Mutational analysis of a minibinder against a Halostella TrmB family regulator

A binder for a surface that mixes hydrocarbon with charge must cover the nonpolar side chains without stranding the polar groups beside them. The TrmB family transcriptional regulator from Halostella posed this problem, with leucine, valine and tyrosine lying close to several aspartates. All structures were models, and computation, not experiment, decided whether a mutation strengthened, weakened or maintained binding.

The target sequence, possibly a single domain of the protein, was: MSPQQALTTESDAAPTLPTELNSPCAKLVYLYVSVTGETTVDDVQDALDLQKITLFGVLDTLTSQGVVEKTGDRVAAA

The starting minibinder, of 83 residues, was: SLIARLAKRHLRKMARVLQLTRGDKKFQKRFGRTFRGYVRIFKMIQGDDDLLRLLVKALRHHMREMKKFLRKRGMAQYAHILN

Predicted complex (target, then binder):
Amino acid sequence: MSPQQALTTESDAAPTLPTELNSPCAKLVYLYVSVTGETTVDDVQDALDLQKITLFGVLDTLTSQGVVEKTGDRVAAA
Amino acid sequence: SLIARLAKRHLRKMARVLQLTRGDKKFQKRFGRTFRGYVRIFKMIQGDDDLLRLLVKALRHHMREMKKFLRKRGMAQYAHILN
Repeated sequence: MSPQQALTTESDAAPTLPTELNSPCAKLVYLYVSVTGETTVDDVQDALDLQKITLFGVLDTLTSQGVVEKTGDRVAAA
Repeated sequence: SLIARLAKRHLRKMARVLQLTRGDKKFQKRFGRTFRGYVRIFKMIQGDDDLLRLLVKALRHHMREMKKFLRKRGMAQYAHILN
């Protein structure tokens, strides 16, 4: 699929957002990790343009809520 | 919504640069996967303007990184597409 065709294709499939996610940053980080599969903290930071302190705070929250697993620099949806 | 149209416009600019740079494997490897991830996210959040505003911020950052890489790779003629 070409990059331009990817933008025009309709899709019904989407991961569900846990209802306890209350900030746009937390939602976006969760969605990104869910869509991409296991990835790294650096990848998430680069992709979403987040400051490290913000990202670590969001990841701490997501792991404490049990929706993300973080092991060292790797992150995945739980 | 207006923010959704802005996000899509940014994605179209990125898509055009990715199409024009298909012959550069390093550029494709650096930006192709992330671009596809953003497209999936955009499709999932089109009804949520707060998330779309955050996405637009991330897309603008990503486009700045693409411009830097284009210049580094000797493809500066494409950088204006991302303005």

In the starting model, binder helix 1 lay against the target's N-terminal residues. Helix 2 reached target Tyr32, Val35 and Ala47, while helix 3 ran across Pro24, Leu28, Leu48 and Asp49. Each variant was made from, and compared with, the best design so far, termed the parent.

For the R33K+R36I variant, predicted affinity rose sharply relative to the parent. On binder helix 2, Arg33 had only grazed target Thr36, Thr39 and Asp43, whereas Lys33 packed against Thr36. Ile36 brushed target Ala6, where Arg36 had found no steady partner. Elsewhere, binder Arg30 gained a salt bridge to target Asp46, and binder Arg40 a hydrogen bond to the backbone of target Val35. Replacing two poorly engaged arginines may have let the helix settle, although neither mutation could be credited alone. This variant became the parent.

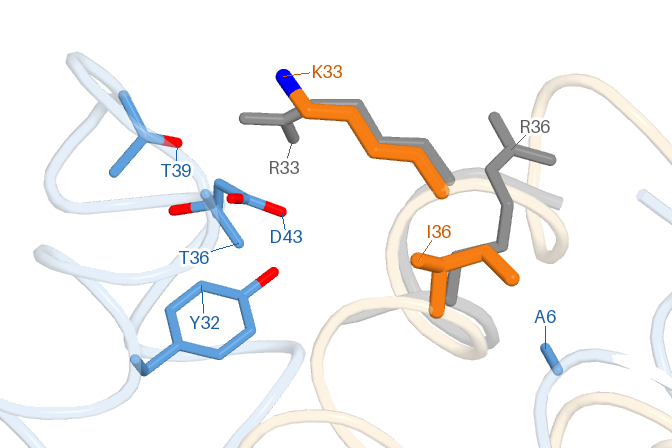
R33K+R36I near target Ala6, Tyr32, Thr36, Thr39 and Asp43, with old side chains in gray, new ones in orange and target residues in blue. Here and below, any dashes link polar atoms that lie close in one sampled model; only those that persist from model to model count as bonds in the text.

With A79V, the modelled interaction was essentially undisturbed. Neither alanine nor valine at this helix 4 position touched the target steadily. A hydrogen bond appeared between binder His61 and the backbone of target Asp46, without evident benefit, and the parent was retained.

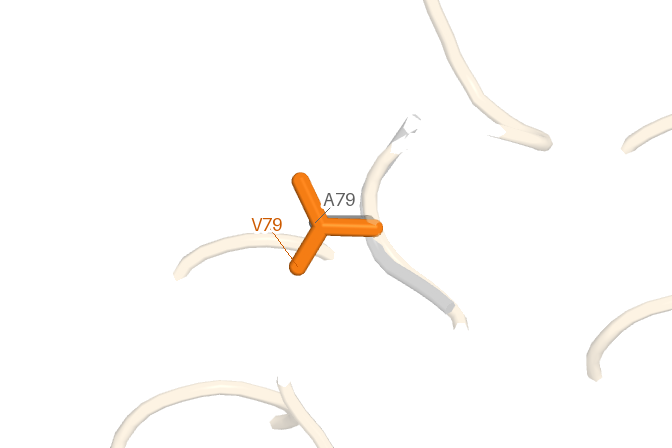
A79V, with no target residue close enough to be drawn.

When edited by K8R, the binder was expected to bind about as strongly as before. Both side chains on helix 1 merely skimmed target Leu7, so the exchange preserved the charge and added no new contact. It was not kept.

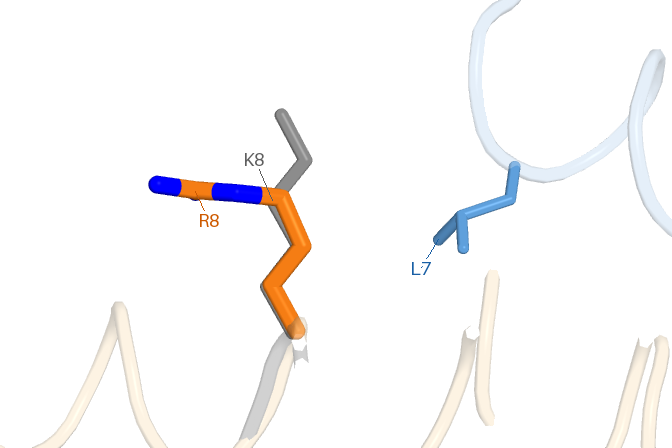
K8R beside target Leu7.

Predicted affinity after D50Y+A58R was greatly reduced. In the parent, these helix 3 residues had packed on the target, Asp50 against Pro24 and Ala58 against Leu48. The variant could not be placed with confidence, so its contacts were unknown. A long, charged arginine plausibly fitted poorly where a methyl group had met leucine, but the tyrosine may also have contributed. Both were discarded.

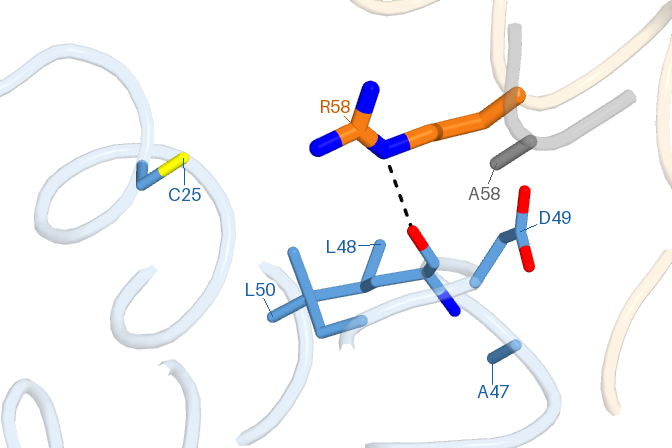
A58R with target Cys25, Ala47, Leu48, Asp49 and Leu50.

Computed binding after Y38H+H62D was worse than that of the parent. Binder His38 preserved the tyrosine's packing and hydrogen bond at target Ala47, and also reached Tyr32. On helix 3, however, His62 had rested on Ala47, and Asp62 now brought a negative charge close to target Asp46. Repulsion was a likely cause, apparently not offset by new hydrogen bonds from binder His61 to Asp46, although the smaller ring at position 38 could not be excluded. The parent stood.

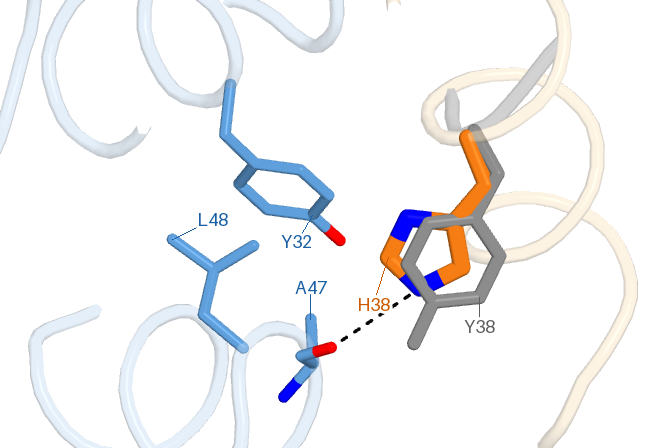
Y38H with target Tyr32, Ala47 and Leu48.

For the A15Q+I41E variant, predicted affinity fell steeply. Binder Ile41, on helix 2, had sat among target Leu28, Leu31, Tyr32 and Val35. Glu41 kept Leu28 and formed a salt bridge with target Lys27, but left the rest of that patch. On helix 1, Ala15 had packed on target Pro3 and Gln4, while Gln15 touched Gln4 and Leu7 and hydrogen-bonded to the Gln4 backbone. The pose shifted, and binder Arg40 lost its hydrogen bond to Val35. The new polar contacts probably could not repay the lost hydrophobic packing, though the two mutations were not separated. Neither was kept.

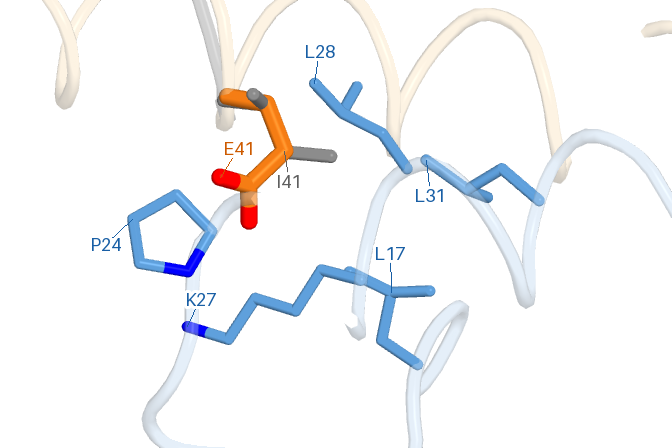
I41E with target Leu17, Pro24, Lys27, Leu28 and Leu31, the old binder laid onto the new pose.

Owing to H61F, the modelled interaction was severely undermined. Binder His61, on helix 3, had packed on target Asp49, and Phe61 extended this to Asp46 and Ala47. Broader contact thus did not help, presumably because a nonpolar ring covered carboxylates to which, unlike histidine, it could offer no hydrogen bond. Histidine was retained.

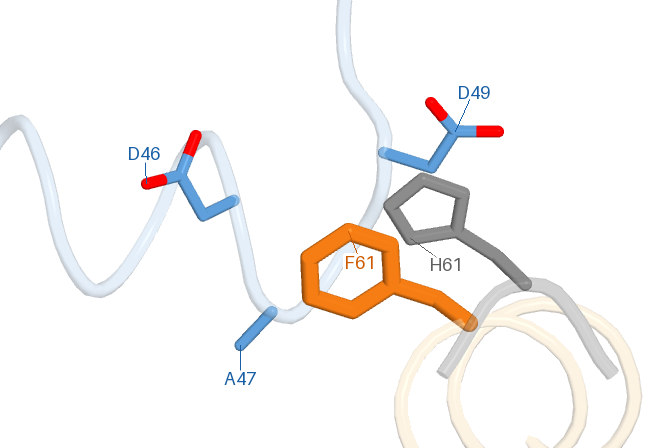
H61F with target Asp46, Ala47 and Asp49.

When edited by R40Y, the binder was expected to bind less strongly. Tyr40 still packed on target Val35 but lacked the arginine's hydrogen bond to its backbone. The mutation also replaced a flexible cation with a rigid, neutral ring, which may have suited this acidic target less well. It was rejected.

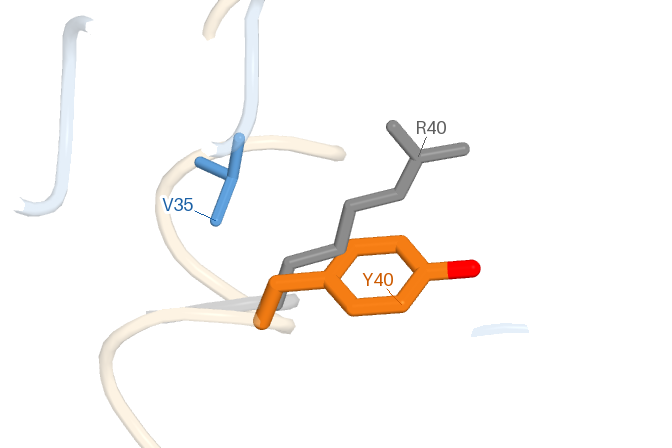
R40Y beside target Val35.

Predicted affinity after D50V was about unchanged. Valine packed on target Pro24 as aspartate had, suggesting that this binder position did not depend on its charge. The parent was kept.

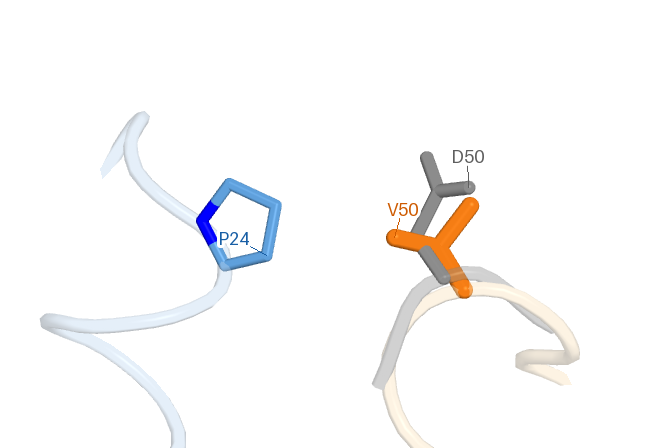
D50V beside target Pro24.

Computed binding after R40K+L54A was on par with that of the parent. Binder Lys40 packed on target Val35 without the backbone hydrogen bond, so the loss of that bond alone seemed insufficient to explain the tyrosine result. Charge or flexibility probably mattered more. On helix 3, Leu54 had touched target Pro24, and the smaller, still nonpolar Ala54 touched Leu28. Neither mutation was carried forward.

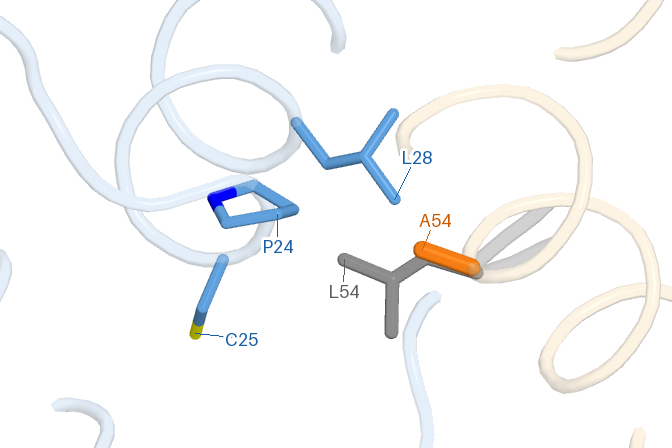
L54A with target Pro24, Cys25 and Leu28.

For the F35M variant, predicted affinity stayed level. Binder Phe35, on helix 2, had packed on target Pro3, whereas methionine made no steady contact. Binder Arg12 and Ala15 also let go of target Leu7 and Pro3, respectively, which implied that these N-terminal contacts contributed little. The parent was unchanged.

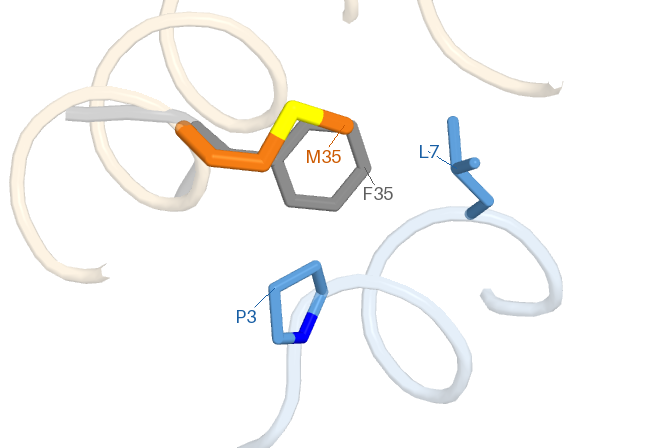
F35M with target Pro3 and Leu7.

Through G37S, the modelled interaction was reinforced. Binder Gly37, on helix 2, had only just reached target Val35 and Thr36. Serine packed against Tyr32 and hydrogen-bonded to Thr36, while the contacts of binder Arg12 with Leu7 and binder Thr34 with Ala47 lapsed. A small side chain appeared to fill space that glycine had left empty, and may also have steadied the helix. This variant became the new parent.

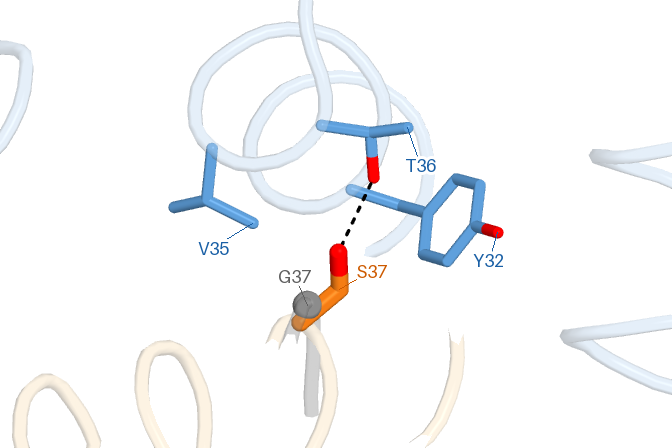
G37S with target Tyr32, Val35 and Thr36.

When edited by M14I+S37A, the binder was expected to bind about as strongly as this parent. Position 14, on helix 1, had no steady target contact with either side chain. Ala37 kept the packing on target Tyr32 but lost the hydrogen bond to Thr36, and binder Thr34 moved from Tyr32 to Ala47. Serine's advantage over glycine therefore probably owed more to its β-carbon than to its hydroxyl. The parent was retained.

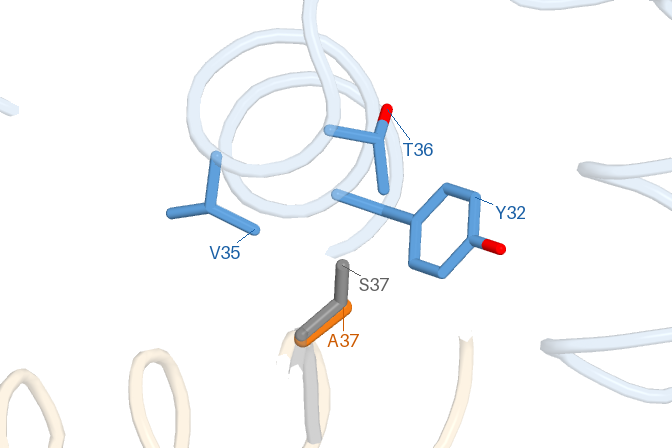
S37A with target Tyr32, Val35 and Thr36.

Predicted affinity after L54D was greatly reduced. Binder Leu54 had packed on target Pro24 and Cys25, but aspartate made only glancing contact with these and Leu28. Binder Asp50 also left Pro24, and binder Lys57 lost its salt bridge and backbone hydrogen bond with target Asp49. Since alanine had been tolerated here alongside R40K, the likely cause was a carboxylate facing a nonpolar patch, more than the loss of bulk. Leucine was kept.

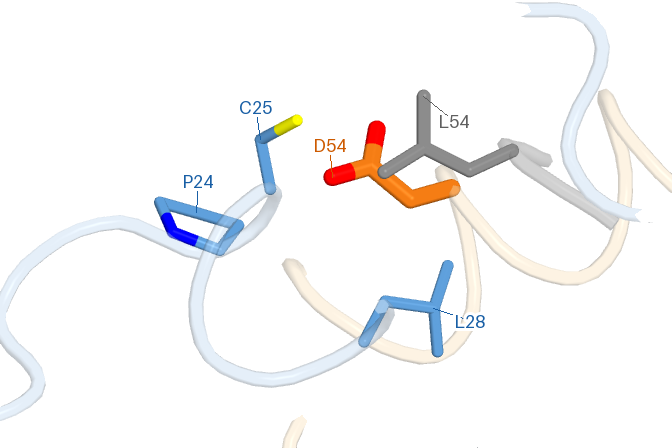
L54D with target Pro24, Cys25 and Leu28.

Computed binding after Y38W+K57Y was worse than that of the parent. Binder Trp38 packed on target Ala47 and Leu48 but lost the tyrosine's hydrogen bond to the Ala47 backbone. On helix 3, Tyr57 made no steady contact, giving up the lysine's salt bridge and hydrogen bond with target Asp49. Binder Leu51 also left target Leu28. Either polar loss could have accounted for the decline, and the pair was discarded.

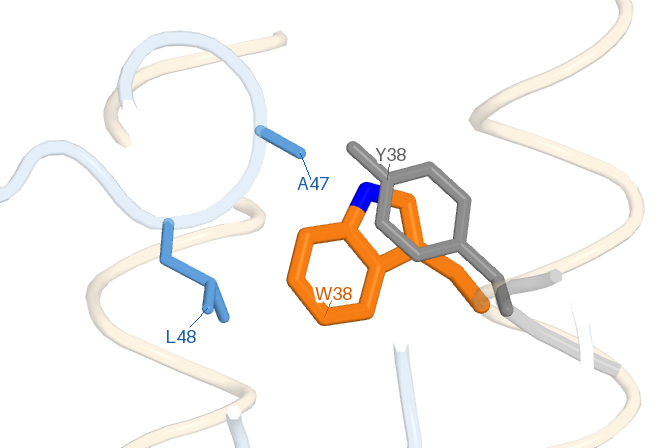
Y38W with target Ala47 and Leu48.

For the R30K+A58V variant, predicted affinity stayed roughly level. Binder Lys30 did not reproduce the arginine's salt bridge to target Asp46, while Val58 packed on target Leu48 as alanine had. Binder Ile41 and Leu54 gained contact with target Leu28, as Thr34, Tyr38 and Asp50 lost packing. The salt bridge was thus either dispensable or compensated, and the parent remained.

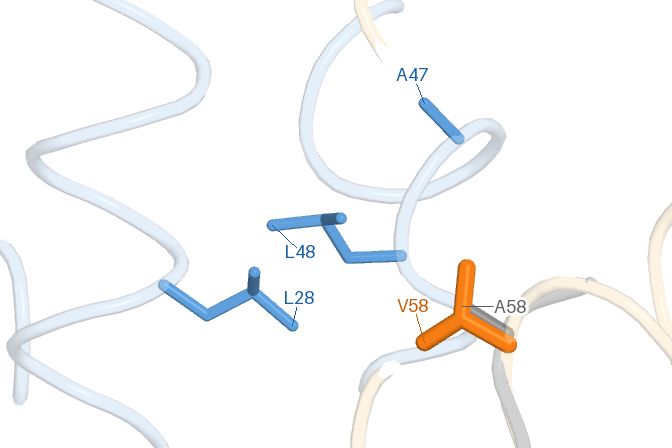
A58V with target Leu28, Ala47 and Leu48, the old binder laid onto the new pose.

The best design overall carried R33K+R36I+G37S. It had a confidently modelled interface and was predicted to bind far better than the starting design. Its sequence was: SLIARLAKRHLRKMARVLQLTRGDKKFQKRFGKTFISYVRIFKMIQGDDDLLRLLVKALRHHMREMKKFLRKRGMAQYAHILN

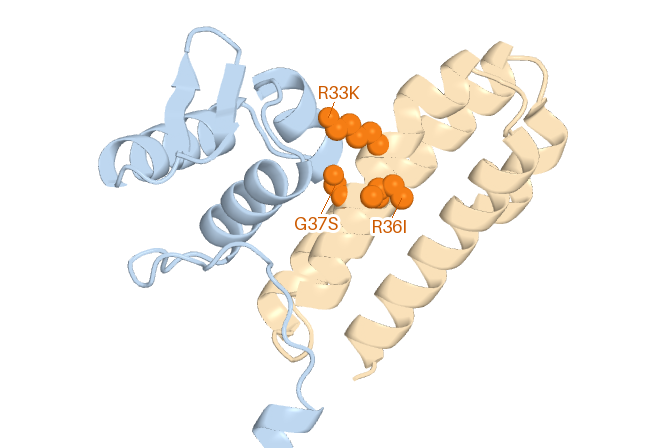
The final complex, with the target in pale blue, the binder in pale orange and side chains that differ from the start as orange spheres.

The predictions favored an interface carried by binder helices 2 and 3. Its nonpolar part comprised binder Ile41 against target Leu31, Tyr32 and Val35, and Leu51 and Leu54 around target Pro24, with Met44 reaching Ala14, Pro15 and Val35. Binder Met44 and Leu51 were never varied. Small side chains suited position 37 (serine or alanine, facing target Tyr32) and position 58 (alanine or valine, facing Leu48). Position 40 favored a flexible cation, and the polar edge at target Asp46, Ala47 and Asp49 was well served by binder Tyr38, Lys57 and His61. Lys33 and Ile36 were favored as a pair, though neither held a steady contact in the final model.

The predictions argued against a carboxylate at binder position 54, phenylalanine at 61 and tyrosine at 40. With less certainty, because the mutations came in pairs, they also disfavored acids at 41 and 62, bulky replacements at 50 and 58, and the combined loss of Tyr38 and Lys57.